# A nanobody against a PAS domain protein

Our starting design is a 125-residue nanobody directed at a PAS domain-containing protein from Oceanospirillaceae. Every structure and binding effect here comes from computation rather than measurement.

The target: MTQFEDFEALIGNANVGIHCVDKNGYIIYANAQELETLGYQRDEYIGHHVSEFEVEEGSLQQLMFLLNSMSTLENYPYKVKGKNGIKHIVFHSSIYQKEGEFVHTRCFGNEVDPAIFEVYQRLLAQ

The starting nanobody: QVQLVESGGGSVQAGGSLRLSCAASGNTRSIYNMGWFRQGPGKEREGVASIDISNGRAYYTDSVKGRFTISQDNAKNTIYLQMNSLKPEDTAMYFCAGEVYDEGLGKNFFQYQYWGRGTQVTVSS

Here is the predicted structure of the unmutated complex.
């Protein structure tokens, strides 16, 4: 079984931003693409509470309510405070559970053009 | 230490409206979020709407946004769900839920500890 990278290398080198948030709202993992997209050094992002990166008041609570209510989200538009300005991200998220208990999120996201972001917002509002 | 009692369920034709109520009693000062969940026949329970008791900010799932409105009356320790433009797929048992702040357990995102027994909503075509 030597044809694949190990999973950490595979995820770490992905061209999609990947991060995980624990049940208390702290970021416990981010791959290189996540950090590059948002413009943060590891210590500016990992270990910090997700509310530090909220752009629109209430948007984080809405996201977490939906994720906990539906167990997965697909094509979800969300603005994130990057180091050098607002980032328009489209997320795909799910929850990892152990023995029925929430452990952390699995969040996959890419930055999109603001015009495309608006299209996702309109589709979500339908 | 918290009891939640729903009321207002019933049968209605598609396109109609219903208003659900959930009265909280007991140690209600520790409640900081309340919400509505529903479970349809053969389906998993899903969230409908939630309200932050401290500031009145409301959150909705996409399937009900624009049709349902959650609100509160703090003097009565009661939340409401105004359901308009009802569809047959809204047929479900609707449960009220409460999230309690507990410094000893740490804060969790929307993990509800108290639940009512539910009130049935049936929407016929």
């Amino acid at each position: 079984m030597t044809q694949f990278e190990d999973f950490e290398a595979l995820i770490g080198n992905a061209n999609v931003g990947i991060h995980c948030v624990d049940k208390n709202g702290y970021i416990i993992y981010a791959n290189a693409q996540e950090l590059e997209t948002l413009g943060y050094q590891r210590d500016e992002y990992i270990g910090h509470h997700v509310s530090e990166f909220e752009v629109e008041e209430g948007s984080l609570q809405q996201l977490m309510f939906l994720l906990n209510s539906m167990s997965t989200l697909e094509n979800y538009p969300y603005k994130v405070k990057g180091k050098n300005g607002i980032k328009h991200i489209v997320f795909h998220s799910s929850i990892y559970q152990k023995e029925g208990e929430f452990v952390h999120t699995r969040c996959f996201g890419n930055e999109v053009d603001p015009a495309i972001f608006e299209v996702y917002q309109r589709l979500l509002a339908q | 230490q918290v009891q939640l009692v729903e009321s207002g369920g019933g049968s209605v034709q598609a396109g109609g409206s219903l208003r659900l109520s959930c009265a909280a009693s007991g140690n209600t000062r520790s409640i900081y979020n309340m919400g509505w969940f529903r479970q349809g026949p053969g389906k998993e329970r899903e969230g409908v709407a939630s309200i932050d008791i401290s500031n009145g900010r409301a959150y909705y799932t996409d399937s009900v946004k624009g049709r349902f409105t959650i609100s509160q009356d703090n003097a009565k320790n009661t939340i409401y769900l105004q359901m308009n433009s009802l569809k047959p797929e809204d047929t479900a048992m609707y449960f009220c839920a409460g999230e309690v702040y507990d410094e000893g357990l740490g804060k969790n995102f929307f993990q509800y500890q108290y639940w009512g027994r539910g009130t049935q909503v049936t929407v016929s075509s």

Numbering runs sequentially along each chain, not by an antibody scheme, and residues are the binder's unless I call them the target's.

The nanobody sits against a target helix. Ser50 and Tyr59 of CDR2 join framework Thr61 around target Phe65, while Arg57 hydrogen-bonds to the backbone of target Glu57. From CDR3, Phe109 and Phe110 both lean on target Met64. Each variant builds on the best design so far, which I call the incumbent.

## Around the target helix

We begin with F110Q and Y112R, which in the prediction seem to hurt binding. Phe110 rests on target Met64 and Tyr112 grazes target Phe65, so polar replacements may suit this greasy surface poorly. The variant cannot be placed reliably, and we keep the starting design.

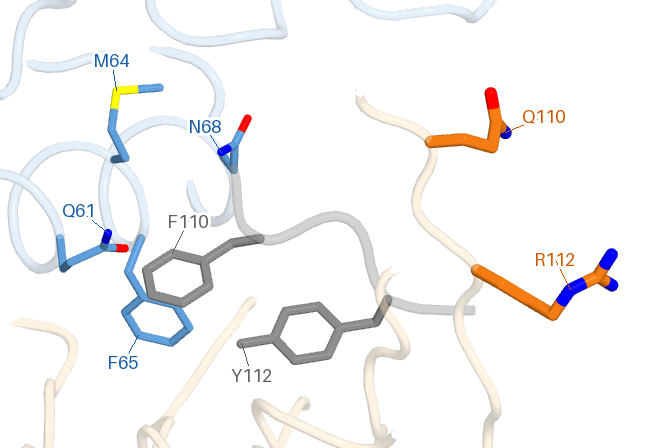
F110Q and Y112R are overlaid on the earlier pose near target Met64 and Phe65, with old side chains gray, new ones orange and target residues blue. Dashes in these pictures mark polar contacts in a single prediction; the text follows the consensus of the predictions, so the two can differ.

Looking at Y32F in CDR1 with E99Q in CDR3, the predicted verdict is strongly favorable, and both carry forward. Neither original residue has a steady contact; afterwards Phe32 only brushes target Gln61, and Gln99 still has none. Elsewhere, Asp52 and Tyr59 gain hydrogen bonds to target Gln61, and Leu105 meets target Tyr26, so the benefit may be indirect.

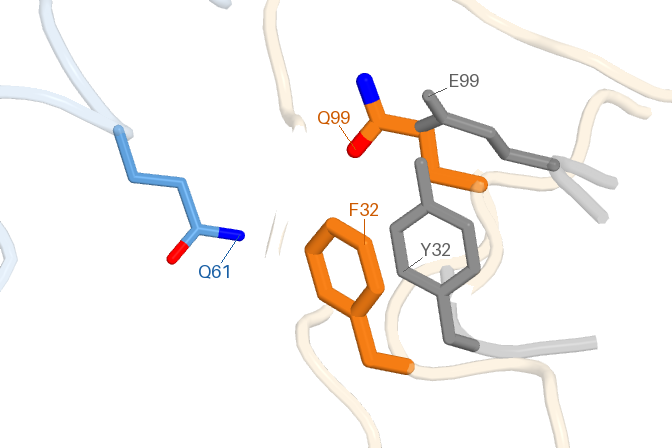
Y32F and E99Q are shown with target Gln61.

After D52S and Y112F, the binder is expected to hold on far more loosely than the incumbent. In CDR2, Asp52 packs against and hydrogen-bonds to target Gln61, which a shorter serine might not reach. But Tyr112 also loses its hydroxyl, and without a dependable pose the cause stays open.

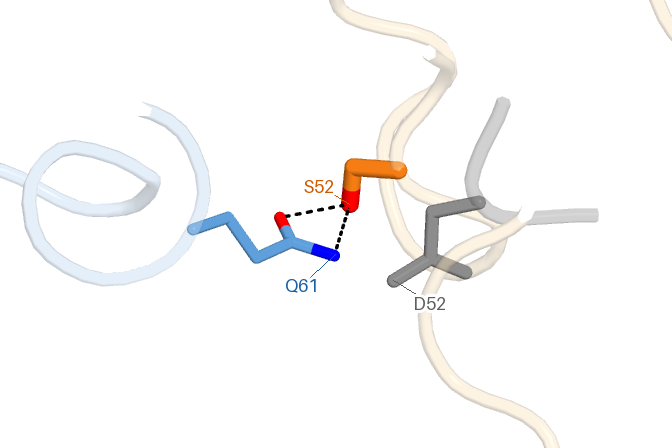
D52S is shown with target Gln61.

Against the incumbent, the F32Y and F109N variant loses heavily on predicted affinity. Phe109 lies against target Leu60, Gln61 and Met64, whereas asparagine only skims target Lys23, Asn24 and Met64. Losing that ring probably costs packing, although restoring Tyr32 may matter too: the Asp52 and Tyr59 bonds to target Gln61 disappear.

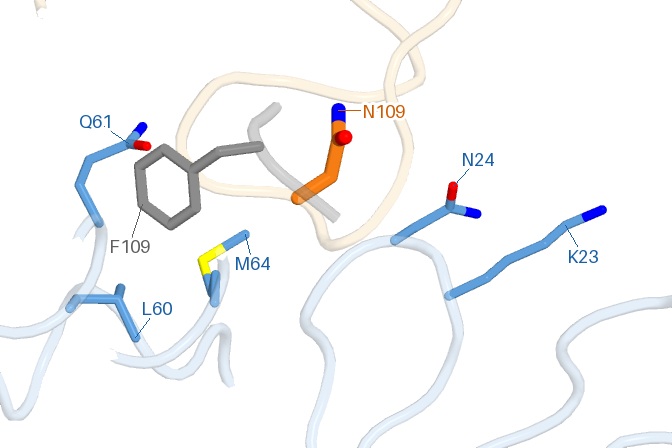
F109N is shown among target Lys23, Asn24, Leu60, Gln61 and Met64.

With Y59P and L105M in place, the modelled binder plausibly binds far worse. Proline keeps contact with target Phe65 but gives up the tyrosine's hold on target Gln61 and Gln62, and it may distort the backbone. Methionine keeps target Tyr26 but loses target Asn24. Either replacement could contribute.

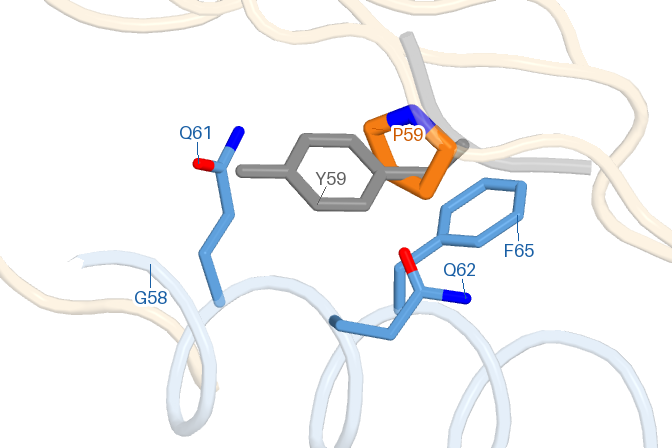
Y59P is shown with target Gly58, Gln61, Gln62 and Phe65.

Y59L with F110R seems, by computation, to hurt binding badly, and no trustworthy pose emerges. Leucine cannot make Tyr59's hydrogen bond to target Gln61. Phe110 by now nestles among target residues including Val21, Val50 and Met64, where a charged arginine would probably be unwelcome.

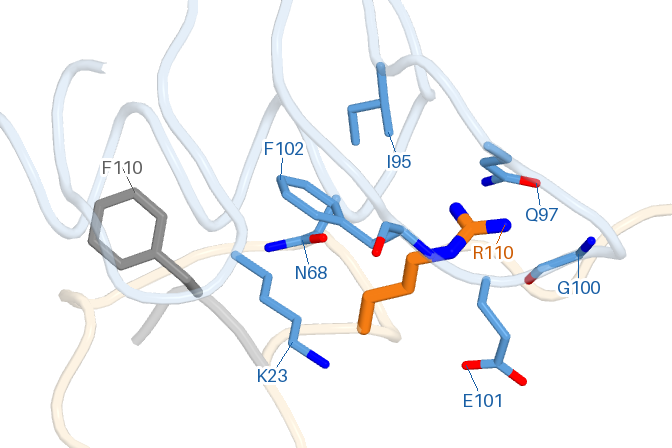
F110R is overlaid on the earlier pose near target Lys23, Asn68 and Phe102.

## CDR3, CDR1 and the target's loops

For N108P with Q111I, the predicted verdict is favorable, giving us a new incumbent. Asn108 only grazes target Lys23 and Asn24; proline packs against target His49 and hydrogen-bonds to it through its backbone. Ile111 keeps glutamine's contact with target Lys23, adds a backbone-to-backbone bond there, and reaches target Phe102.

The whole pose shifts too, bringing framework Phe37 onto target Phe65 and Asn68, while Tyr59 loses its bond to target Gln61. The gain may therefore reflect a better overall fit.

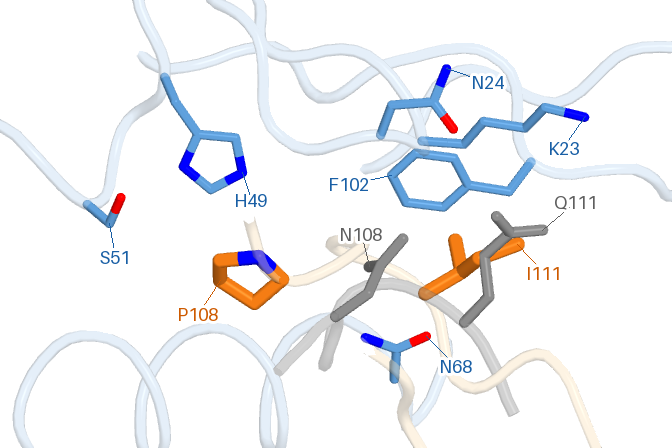
Q111I and N108P are shown with target Lys23, His49 and Phe102.

After F32K, the predicted grip is looser than the incumbent's. In the shifted pose Phe32 rests on target Met64, while lysine finds no lasting partner. This lone replacement suggests that a hydrophobic ring suits the methionine better than a flexible, charged chain.

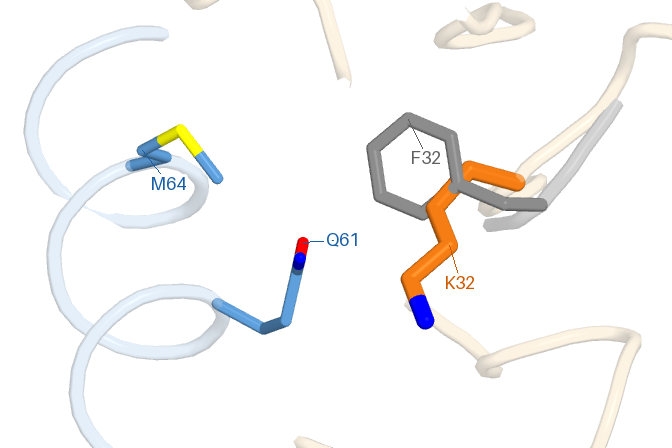
F32K is shown with target Gln61 and Met64.

Against the incumbent, the N33S and G104D variant wins on computed affinity, and we keep both. In CDR1, Asn33 merely touches target Gln61, whereas serine hydrogen-bonds to it. Position 104 has no steady contact before or after. The new bond is a tempting explanation, but aspartate could also influence the shape of CDR3.

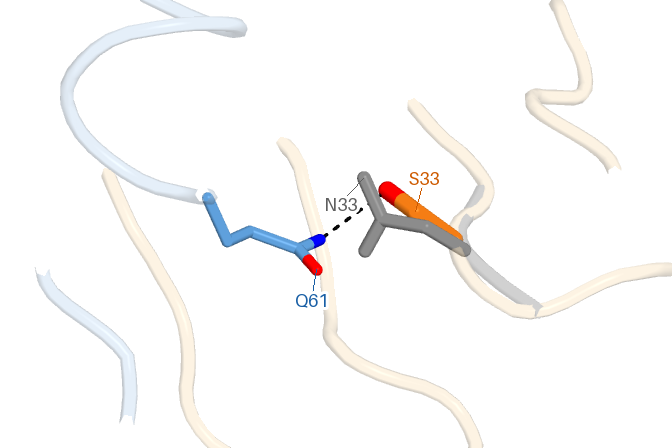
N33S is shown with target Gln61.

With I111F in place, the binder is predicted to bind far worse. Phenylalanine still touches target Lys23, but loses both isoleucine's backbone bond to it and the contact with target Phe102. I infer that the ring is too bulky to let this backbone settle.

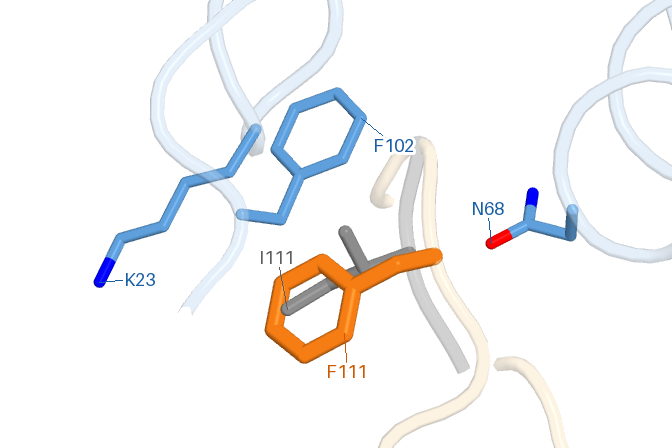
I111F is shown with target Lys23, Asn68 and Phe102.

L105T seems to help modelled binding, and it joins the incumbent. Leucine and the smaller, more polar threonine both just brush target Tyr26, so the contacts do not explain the gain.

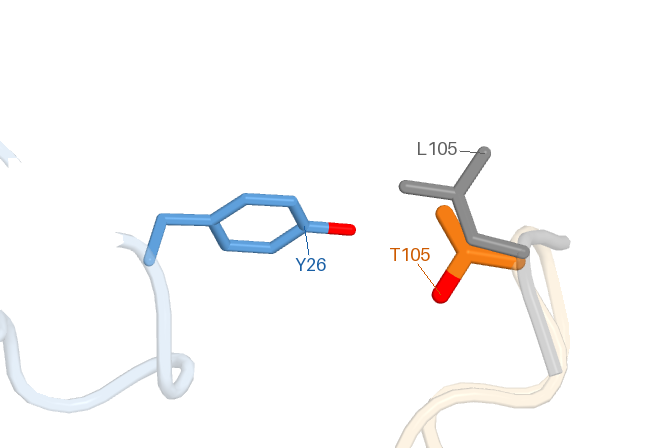
L105T is shown with target Tyr26.

## The aromatic contacts and their neighbors

Looking at F109A with F110V, the computed verdict is strongly unfavorable. Alanine trades Phe109's packing on target Asn24 for glancing contacts. Valine preserves Phe110's backbone bonds but no longer reaches target Val21, Gly25, Leu67 or Thr105. Those bonds apparently cannot make up for two missing rings.

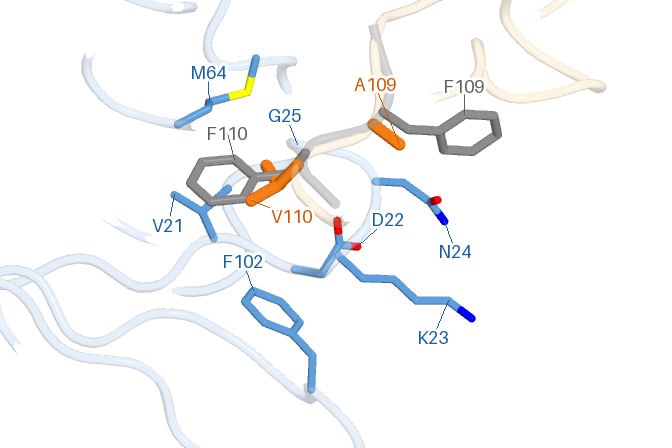
F110V and F109A are shown with target Val21, Lys23, Asn24, Met64 and Phe102.

After F109Y and Y112W, the binder is expected to hold on about as tightly as the incumbent, which stays. Tyr109 rests on target Asn24 just as phenylalanine does. Trp112 keeps target Asn68 and adds target Phe65, while Phe37 loses target Asn68. Both positions seem to tolerate another aromatic.

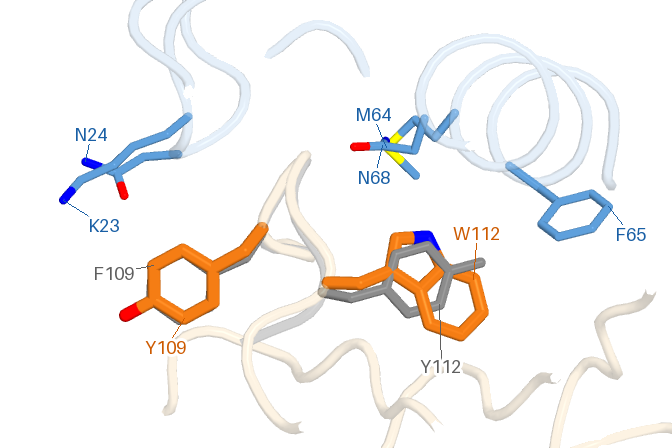
F109Y and Y112W are shown with target Asn24, Phe65 and Asn68.

Against the incumbent, the I51S and Y59L variant ties on predicted affinity and is set aside. Position 51 only skims target Gln61 either way. Leu59 loses tyrosine's bond to the backbone of target Gly58 and its contact with target Gln61, yet still covers target Gln62 and Phe65. That tolerance points toward F110R as the trouble in the earlier Y59L pairing, though the pose has since changed.

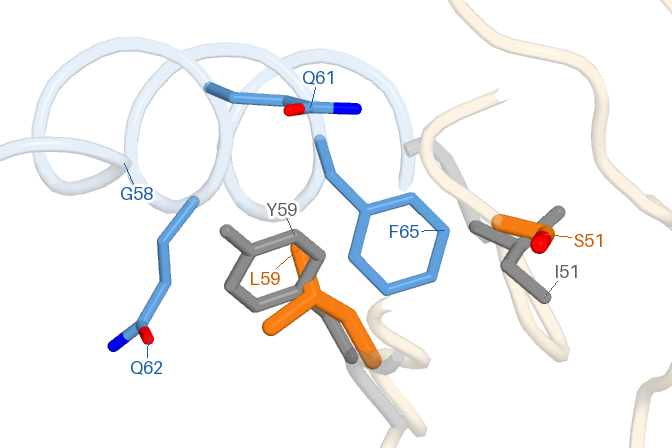
Y59L and I51S are shown with target Gly58, Gln61, Gln62 and Phe65.

With Y112R alone, the modelled binder plausibly binds far worse. Tyr112 lies against target Asn68, and the arginine variant has no reliable placement. Since tryptophan is tolerated, I suspect that this site prefers a neutral ring to a positive charge.

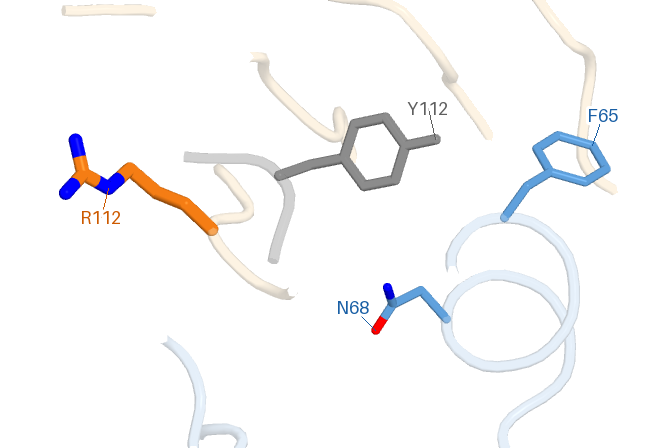
Y112R is shown with target Phe65 and Asn68.

S33N and I111Q, both returns to starting residues, seem to hurt predicted binding severely. Asn33 loses serine's hydrogen bond to target Gln61. Gln111 retains isoleucine's contacts with target Lys23 and Phe102, though with a more polar side chain. The contacts point toward position 33, but we cannot separate the two effects.

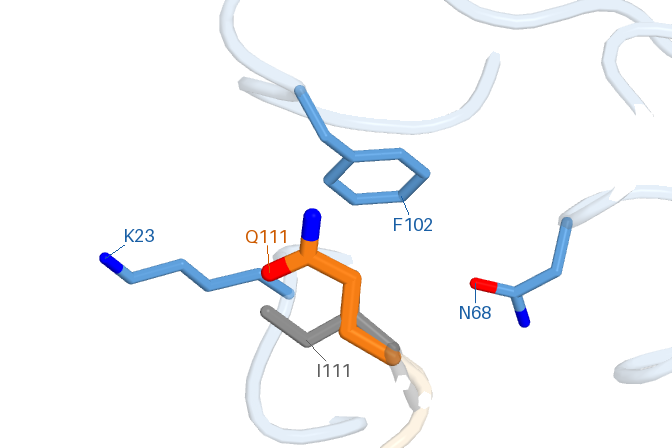
I111Q is shown with target Lys23, Asn68 and Phe102.

## The whole interface

The best design carries Y32F, N33S, E99Q, G104D, L105T, N108P and Q111I. It is predicted to bind far better than the start, with a confidently modelled interface.

Its sequence: QVQLVESGGGSVQAGGSLRLSCAASGNTRSIFSMGWFRQGPGKEREGVASIDISNGRAYYTDSVKGRFTISQDNAKNTIYLQMNSLKPEDTAMYFCAGQVYDEDTGKPFFIYQYWGRGTQVTVSS

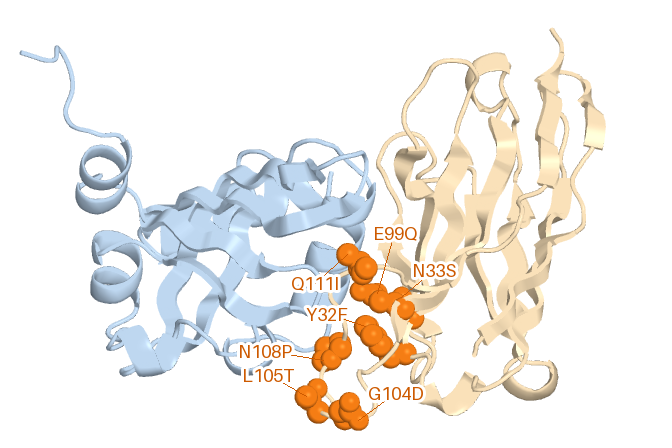
The final complex shows the target in pale blue and the binder in pale orange, with side chains that differ from the start as orange spheres.

So what does this target want? Along its helix, the predictions favor hydrophobic cover: Phe32 on target Met64, and Phe37 with tyrosine or leucine at 59 on target Phe65. They also favor polar partners for target Gln61, namely Ser33 and Asp52, though neither is tested alone.

In CDR3, they favor Pro108 against target His49, a large hydrophobic Phe110 reaching target Val21, Met64 and Leu67, and a compact Ile111 whose backbone pairs with target Lys23. Aromatics suit positions 109 and 112, and threonine is preferred to leucine at 105 for reasons that remain unclear.

The clearest things to avoid are lysine at 32, phenylalanine at 111 and arginine at 112. With less certainty, because the replacements come in pairs, the predictions also disfavor proline at 59 and small or polar side chains at 109 and 110.